Nanobody variants against Caldisphaera signal recognition particle 19 kDa protein

Target sequence: MPKEDKYIIWPCYIDSAISKNNGRKISKGKAVLKPSIEEIINAAKKLGFNAVVEEKKYPRLWIDQTKRIVIPKVSKKRDLLIKISEEIIKARQKSK

Starting nanobody (VHH): EVQLVESGGGLVQAGGSLRLSCVASGITLAGKALAWYRQPPGNERDWVATIMVKGTSYADSVKGRFTVSRDNAKNTLYLQMNSLEPEDTATYYCWDTVDNIWGQGTLVTVSS

Predicted structure:
Amino acid sequence: MPKEDKYIIWPCYIDSAISKNNGRKISKGKAVLKPSIEEIINAAKKLGFNAVVEEKKYPRLWIDQTKRIVIPKVSKKRDLLIKISEEIIKARQKSK
Amino acid sequence: EVQLVESGGGLVQAGGSLRLSCVASGITLAGKALAWYRQPPGNERDWVATIMVKGTSYADSVKGRFTVSRDNAKNTLYLQMNSLEPEDTATYYCWDTVDNIWGQGTLVTVSS
Repeated sequence: MPKEDKYIIWPCYIDSAISKNNGRKISKGKAVLKPSIEEIINAAKKLGFNAVVEEKKYPRLWIDQTKRIVIPKVSKKRDLLIKISEEIIKARQKSK
Repeated sequence: EVQLVESGGGLVQAGGSLRLSCVASGITLAGKALAWYRQPPGNERDWVATIMVKGTSYADSVKGRFTVSRDNAKNTLYLQMNSLEPEDTATYYCWDTVDNIWGQGTLVTVSS
């Protein structure tokens, strides 16, 4: 069983308020504003994953993030990030 | 008893096609992200393809040649492999990412 087959996902990776230089990994137009860790967990579950939360410090000191999501390495990382962002956008619209 | 059982592997010439099946018992596959991995002889296990609740994803080396699909009524995951190359030779495994259950593997050998 390959435990090394996991992606680490930080909220800044899909945050439209964060520049790519500061950590965003997808285009601003595909990102979502200030995603919470709970929103990311719920989006991952809707895609069919069992996401795990870890408490770690993000390596760049000017970005204050202490929680991250661990998901199996089962797609291209950028594609997974986009799908997670899309699910958060859907969830926010549904709650209105 | 919970298990995943792969089948459909075998010996095929380059350019040929195979369809792998992964049948689940004791668990339900519907609603879960499911993956295919492969382990070439003497190498590490590599990700091949994933089917999510919505959408699929493929490793670059198989994109356009392999198609992952599922039949929830049959509790089965499929991998259609076309235009097979000798580099596709490996033991292929299915993986239930939610329950962390792997199949036993099915060997695919592609001869030149």

The site on the target, the Caldisphaera signal recognition particle 19 kDa protein, comprised a helix end and loop (Lys45 to Asn50), the stretch from Pro72 to Lys76, a helical face bearing Lys83, Glu87 and Lys90, and the N-terminus. Both chains are numbered sequentially, without an antibody numbering scheme. All structures and binding outcomes here were computed, not measured.

In the starting model, the binder's CDR1 and CDR2 made backbone hydrogen bonds to target Gly48 and Leu47, CDR3 lay against Phe49, Asn50, Pro72 and Val74, and the framework reached Lys73 to Lys76 and the N-terminus. Each variant was built on and compared with the reference, the best design up to that point. Edited residues are always the binder's, and the residues they contact are the target's.

1. Thr50Val and Thr97Ile. In CDR2, Thr50 hydrogen-bonded to the backbone of target Val74 and packed against that residue. In CDR3, Thr97 only grazed Gly48, Phe49, Pro72 and Val74. Introduced together, the edits severely compromised predicted affinity, and the reference stood. The variant could not be placed reliably on the target. Valine has threonine's shape without its hydroxyl, so a lost hydrogen bond was a plausible cause, although the bulkier Ile97 may also have contributed.

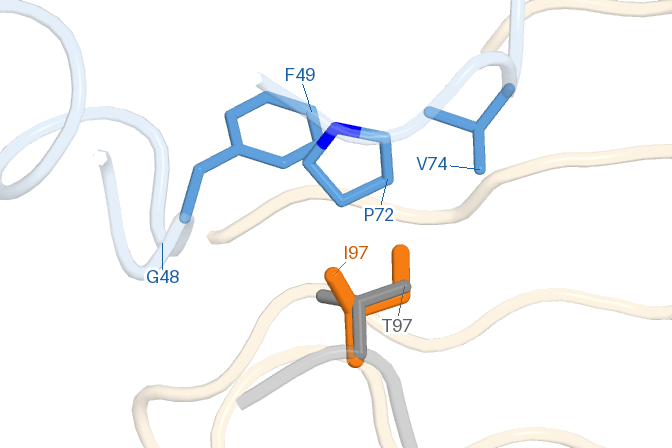
Thr97Ile near target Gly48, Phe49, Pro72 and Val74, with the old side chain in gray, the new one in orange and target residues in blue. Only one of the repeated predictions is pictured each time, with dashes for its possible hydrogen bonds; a bond that most other predictions lack is treated as absent in the text.

2. Val53Leu. Val53, in CDR2, rested on target Leu47 and shared a backbone hydrogen bond with it. The prediction placed this variant above the reference, which it replaced. Leu53 kept both interactions and also reached Gly48, while neighboring binder Lys54 gained packing against Glu87. The longer side chain probably covered the helix end more fully.

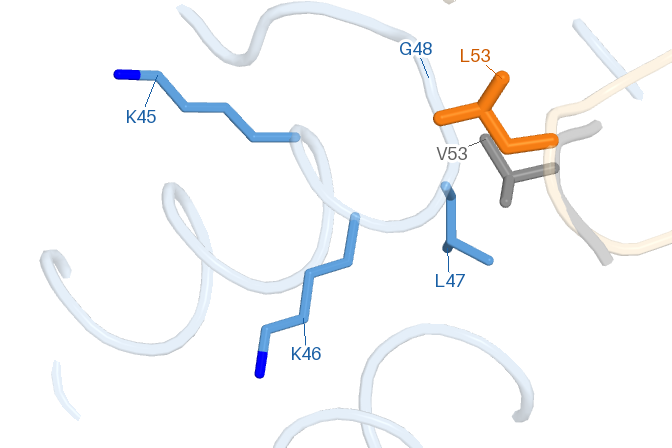
Val53Leu beside target Lys45, Lys46, Leu47 and Gly48.

3. Lys54Arg. Lys54, in CDR2, packed against target Glu87 and formed a salt bridge with it. Predicted binding was preserved at about the same level, and the edit was not carried forward. Arg54 retained both contacts but also sat near the positive charge of Lys90. Either basic residue apparently served Glu87, and repulsion may have offset any advantage of arginine.

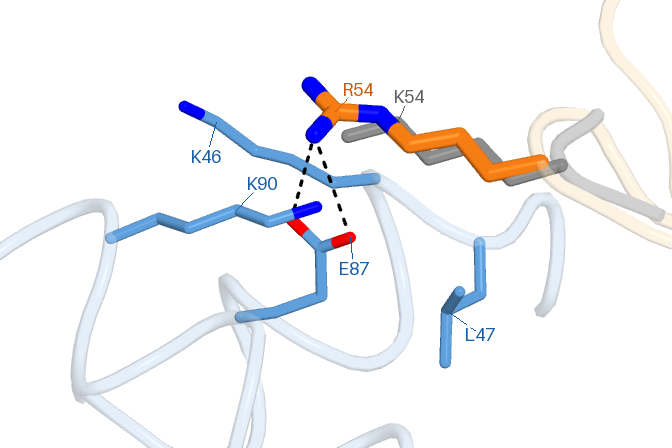
Lys54Arg with target Lys46, Leu47, Glu87 and Lys90.

4. Lys32Pro and Thr97Glu. Lys32, in CDR1, scarcely touched target Gly48, while Thr97 now packed against Pro72 and Val74. The target was predicted to associate far less readily with this variant than with the reference, and both edits were dropped. No dependable binding pose emerged. Proline could have distorted the backbone next to binder Ala33, which bonded to Gly48, or glutamate could have been costly to bury against nonpolar residues.

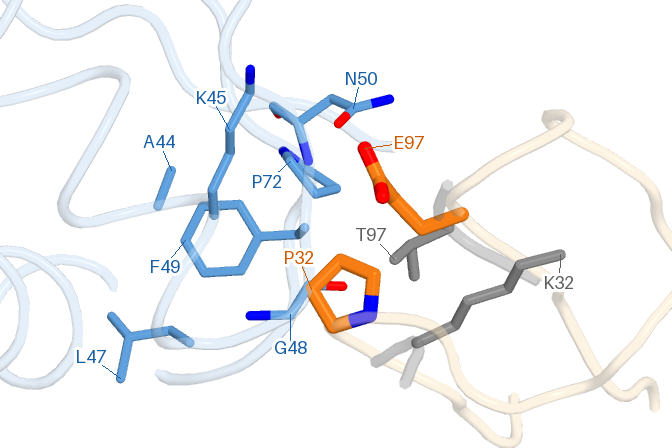
Thr97Glu and Lys32Pro overlaid on the reference pose, near target Leu47, Gly48, Phe49 and Pro72.

5. Gly31Ala and Thr50Ser. Gly31, in CDR1, made only glancing contact with target Gly48, and Thr50 held its hydrogen bond and packing at Val74. The pair improved predicted affinity, and this variant became the reference. Ser50 kept both interactions, and Ala31 remained peripheral. In the binder framework, Tyr37 gained packing on Asp5, while Arg45 and Trp102 lost theirs on Pro2. These shifts did not clearly explain the gain. Alanine may have steadied the loop, or serine may have fitted more easily, but neither was tested alone.

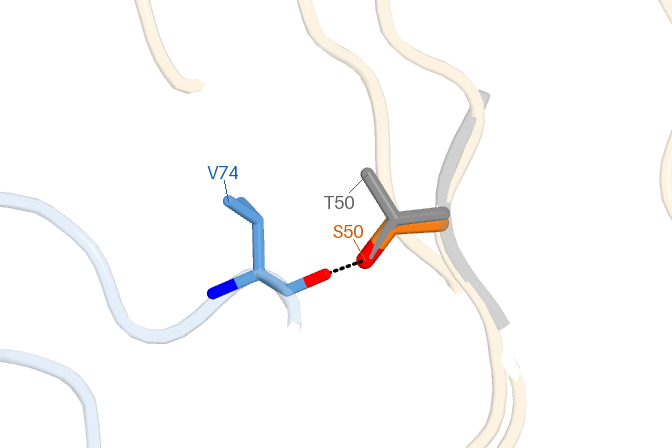
Thr50Ser next to target Val74.

6. Ser50Gln, Lys54Arg and Ser57Gly, all in CDR2. Ser50 bonded to the target's Val74 backbone, and Ser57 lay against Ser75. Lys54 packed on Leu47 and Glu87, pairing with the latter's charge close to Lys90. The computed result fell far below the reference, which was retained. The complex had no well-defined pose. Since Lys54Arg had been neutral earlier, the likelier causes were an overlong glutamine at Val74 or the loss of a side chain at Ser75.

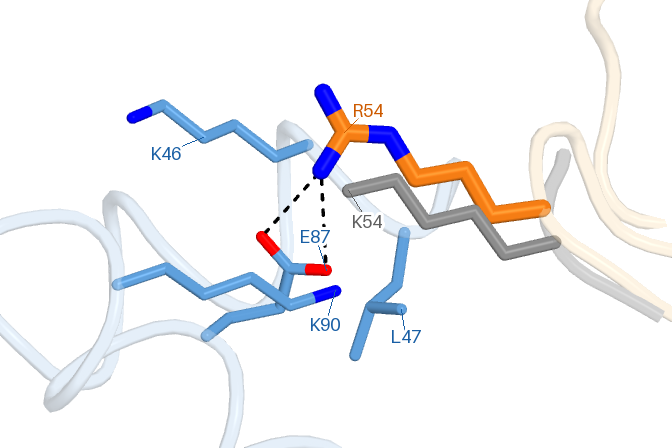
Lys54Arg among target Lys46, Leu47, Glu87 and Lys90.

7. Leu53Arg. Leu53 covered target Leu47 and Gly48 and made the backbone hydrogen bond to Leu47. Modelled binding was essentially unchanged, so the reference stayed. Arg53 kept the bond and the packing on Leu47, but neither it nor binder Ala33 packed on Gly48 any longer. A backbone bond does not require a particular side chain, and arginine's aliphatic stem could probably stand in for leucine.

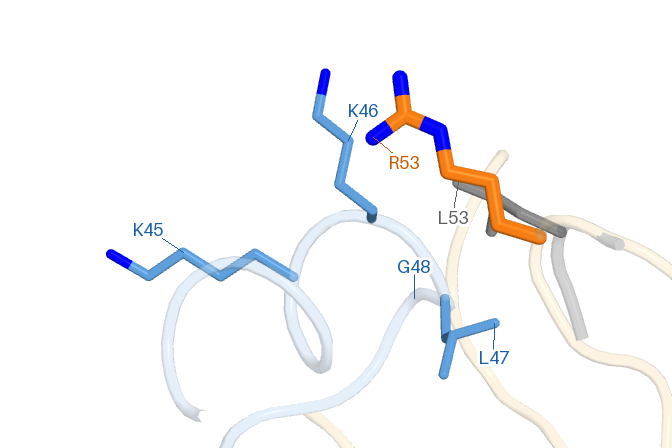
Leu53Arg beside target Lys45, Lys46, Leu47 and Gly48.

8. Ala33Gly. Ala33, in CDR1, made a backbone hydrogen bond with target Gly48 and nestled against Gly48 and Phe49. The variant was predicted to bind much less readily than the reference and was set aside. Gly33 retained the hydrogen bond but lost the packing. Removing the methyl group probably left a gap at Phe49 and may also have loosened the loop.

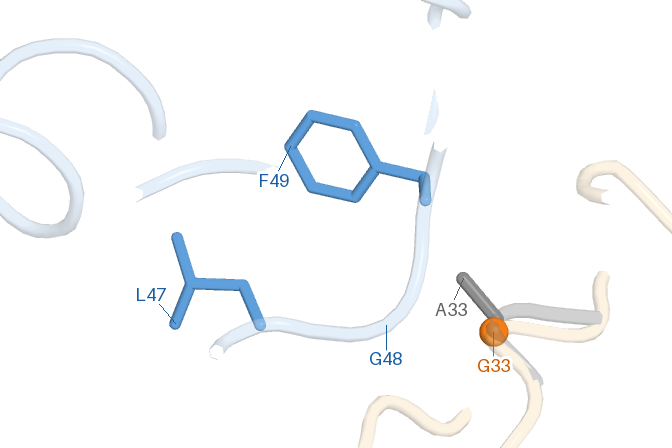
Ala33Gly facing target Leu47, Gly48 and Phe49.

9. Ser50Arg. Ser50 sat against target Val74, hydrogen-bonded to its backbone. Introduced alone, the edit sharply reduced predicted affinity and was not kept. No reliable pose was found. A position that had accommodated serine and threonine probably lacked room for arginine, whose charge would also have been poorly matched to a nonpolar valine in a lysine-rich stretch.

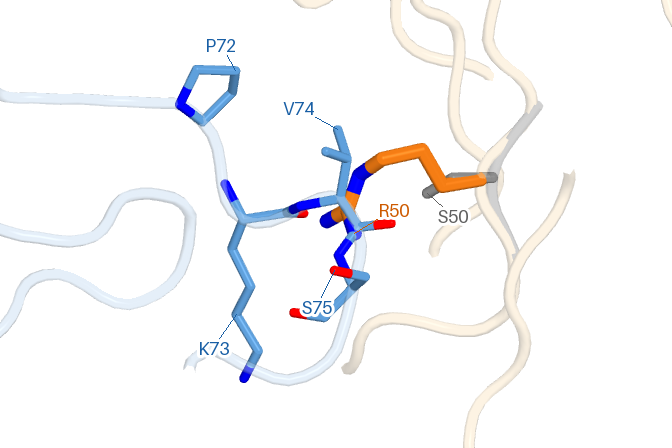
Ser50Arg overlaid on the reference pose, with target Pro72, Lys73, Val74 and Ser75.

10. Met52Lys, Leu53Asn and Thr97Val. Met52, in CDR2, reached into a largely hydrophobic patch formed by target Leu47, Phe49, Val74, Leu80 and Lys83. Leu53 lay on Leu47 and Gly48, with its backbone bond to Leu47, and Thr97 touched Pro72. The prediction put the variant far below the reference, and none of the edits was retained. Its position on the target was uncertain. Burying a lysine near Lys83 was a plausible penalty, but the other edits could not be excluded.

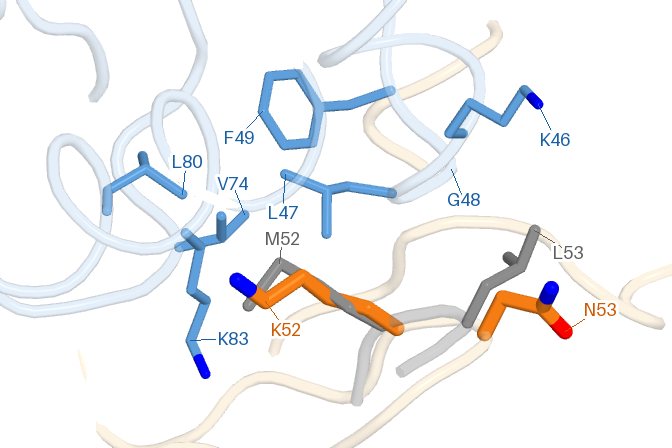
Met52Lys and Leu53Asn overlaid on the reference pose, near target Leu47, Phe49, Val74, Leu80 and Lys83.

11. Lys32Pro and Ser57Arg. Lys32 brushed target Gly48, and Ser57 packed against Ser75. Predicted binding was greatly diminished, leaving the reference in place. The model did not settle on a credible pose. Proline may have misshaped CDR1, as suspected in variant 4, or arginine may have crowded Ser75 and added positive charge near the target's lysines.

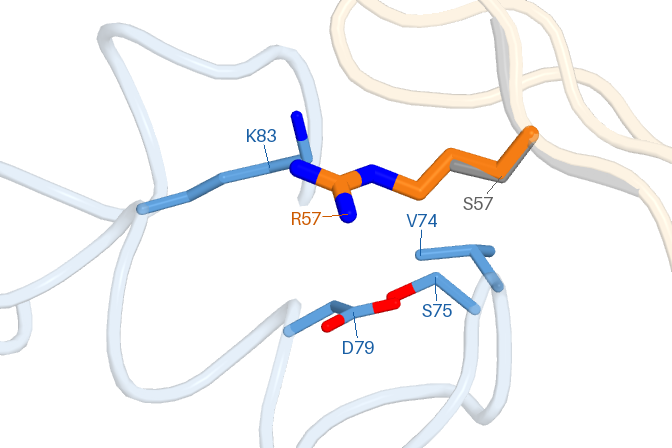
Ser57Arg overlaid on the reference pose, with target Val74, Ser75, Asp79 and Lys83.

12. Met52Thr. Met52 contacted target Leu47, Phe49, Val74, Leu80 and Lys83. The target was expected to associate far less readily with this variant, which was discarded. There was no trustworthy pose to inspect. Threonine is shorter, more polar and branched close to the backbone, so it probably could not fill the hydrophobic patch.

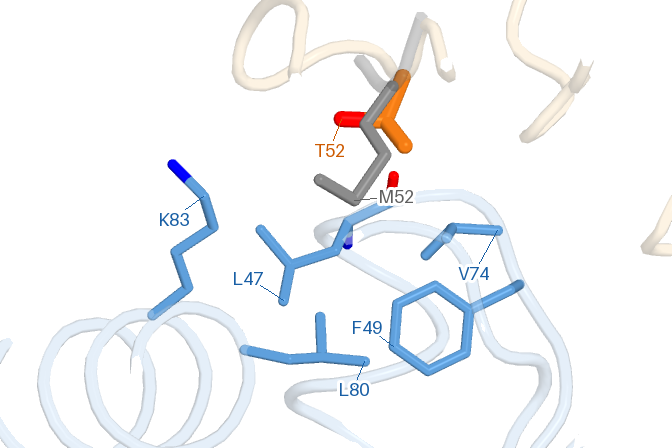
Met52Thr overlaid on the reference pose, facing target Leu47, Phe49, Val74, Leu80 and Lys83.

13. Lys32Tyr, Ser50His and Thr97Lys. Lys32 lay at the fringe of target Gly48, Ser50 bonded to and packed on Val74, and Thr97 rested on Pro72. Together the edits badly compromised predicted affinity, and the reference was unchanged. The binding geometry was unresolved. Histidine may have been too large at position 50, as arginine seemed to be, and Lys97 may have brought unwelcome charge toward target Lys6 and Lys73.

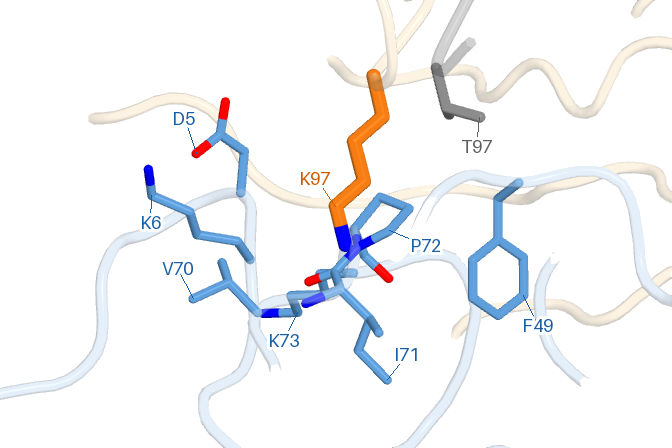
Thr97Lys overlaid on the reference pose, near target Asp5, Lys6, Phe49, Pro72 and Lys73.

14. Ser57Arg and Val98Thr. Ser57 packed on target Ser75, and Val98, in CDR3, made a hydrogen bond to Asn50 involving the backbone. This variant was computed to lie far below the reference and was not pursued. It could not be positioned with confidence. Ser57Arg, shared with variant 11, was the more likely cause because threonine closely matches valine in shape, although neither edit was isolated.

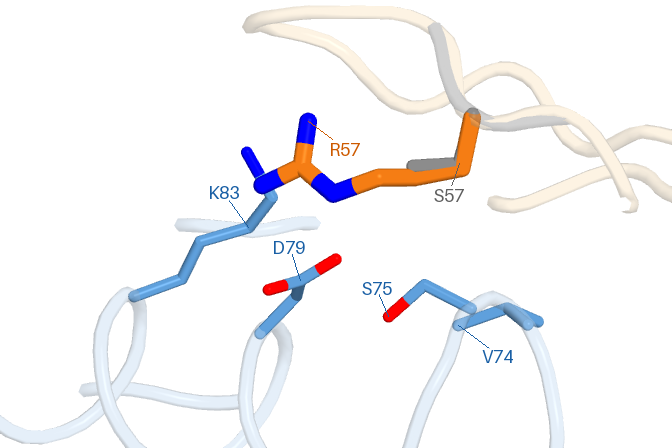
Ser57Arg superposed on the reference pose, beside target Val74, Ser75, Asp79 and Lys83.

15. Met52Leu, Leu53Arg and Lys54Arg. Met52 occupied the target's hydrophobic patch, Leu53 lay on Leu47 and Gly48, and Lys54 packed on Leu47 and Glu87 while salt-bridging to Glu87. Predicted binding was enhanced, and the variant became the reference. Leu52 packed only on Val74 and Lys83. Arg53 kept the backbone bond and packed on Lys46 and Leu47, while Arg54 kept the salt bridge, still near Lys90, without the packing. The contacts did not account for the gain. Each arginine had been neutral alone, which suggested a benefit from the less flexible but still hydrophobic leucine, or from the combination.

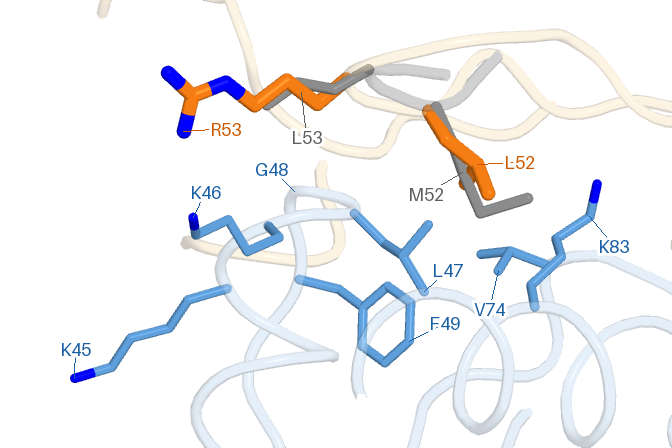
Met52Leu and Leu53Arg with target Lys46, Leu47, Phe49, Val74 and Lys83.

16. Lys32Asn and Ala35Leu, both in CDR1. Lys32 made marginal contact with target Gly48, as did Ala35 with Val74. The variant was predicted to associate far less readily than the reference, which was kept. No convincing pose was obtained. Leucine may have crowded the space around Val74, but an effect of Asn32 on the loop was also possible.

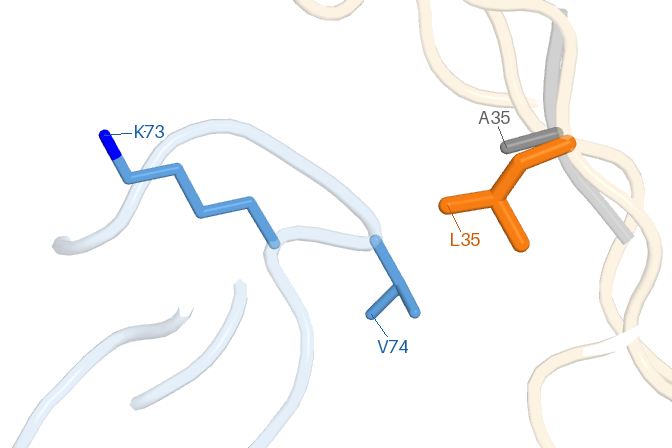
Ala35Leu near target Lys73 and Val74.

The best design overall was variant 15, which differed from the start by Gly31Ala, Thr50Ser, Met52Leu, Val53Arg and Lys54Arg. It was predicted to bind far better than the starting nanobody, with a confidently modelled interface.

Final sequence: EVQLVESGGGLVQAGGSLRLSCVASGITLAAKALAWYRQPPGNERDWVASILRRGTSYADSVKGRFTVSRDNAKNTLYLQMNSLEPEDTATYYCWDTVDNIWGQGTLVTVSS

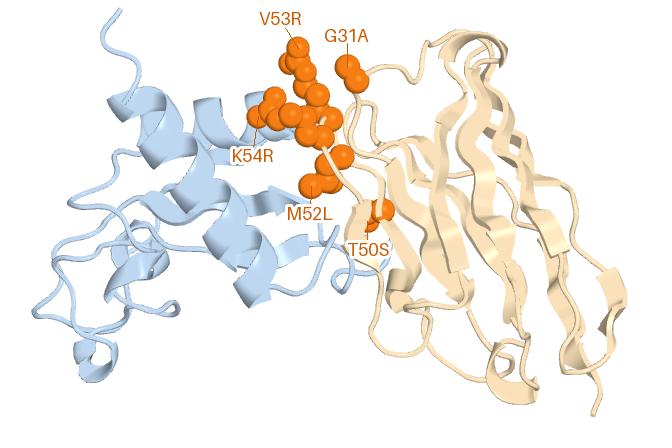
The whole final complex, with the target in pale blue, the binder in pale orange and side chains differing from the start as orange spheres.

The predictions favored a close fit around target Val74 and the Leu47 to Phe49 turn. On the binder, this meant a small hydroxyl-bearing side chain at position 50, alanine over glycine at 33, and a sizable hydrophobic residue, leucine or methionine, at 52. Position 53 suited leucine or arginine lying along Leu47, and 54 took either lysine or arginine opposite Glu87. Unedited binder residues completed the modelled interface: Trp47 on Val74 and Ser75, Tyr37, Trp95 and Trp102 near the N-terminus, and Asp46 and Asp60 paired with Lys73 and Lys76.

The clearest changes to avoid, on these predictions, were glycine at 33, arginine at 50 and threonine at 52. Every variant that altered Lys32, Ala35, Ser57, Thr97 or Val98 also fared much worse, but always with other edits present, so the case for keeping those residues was weaker.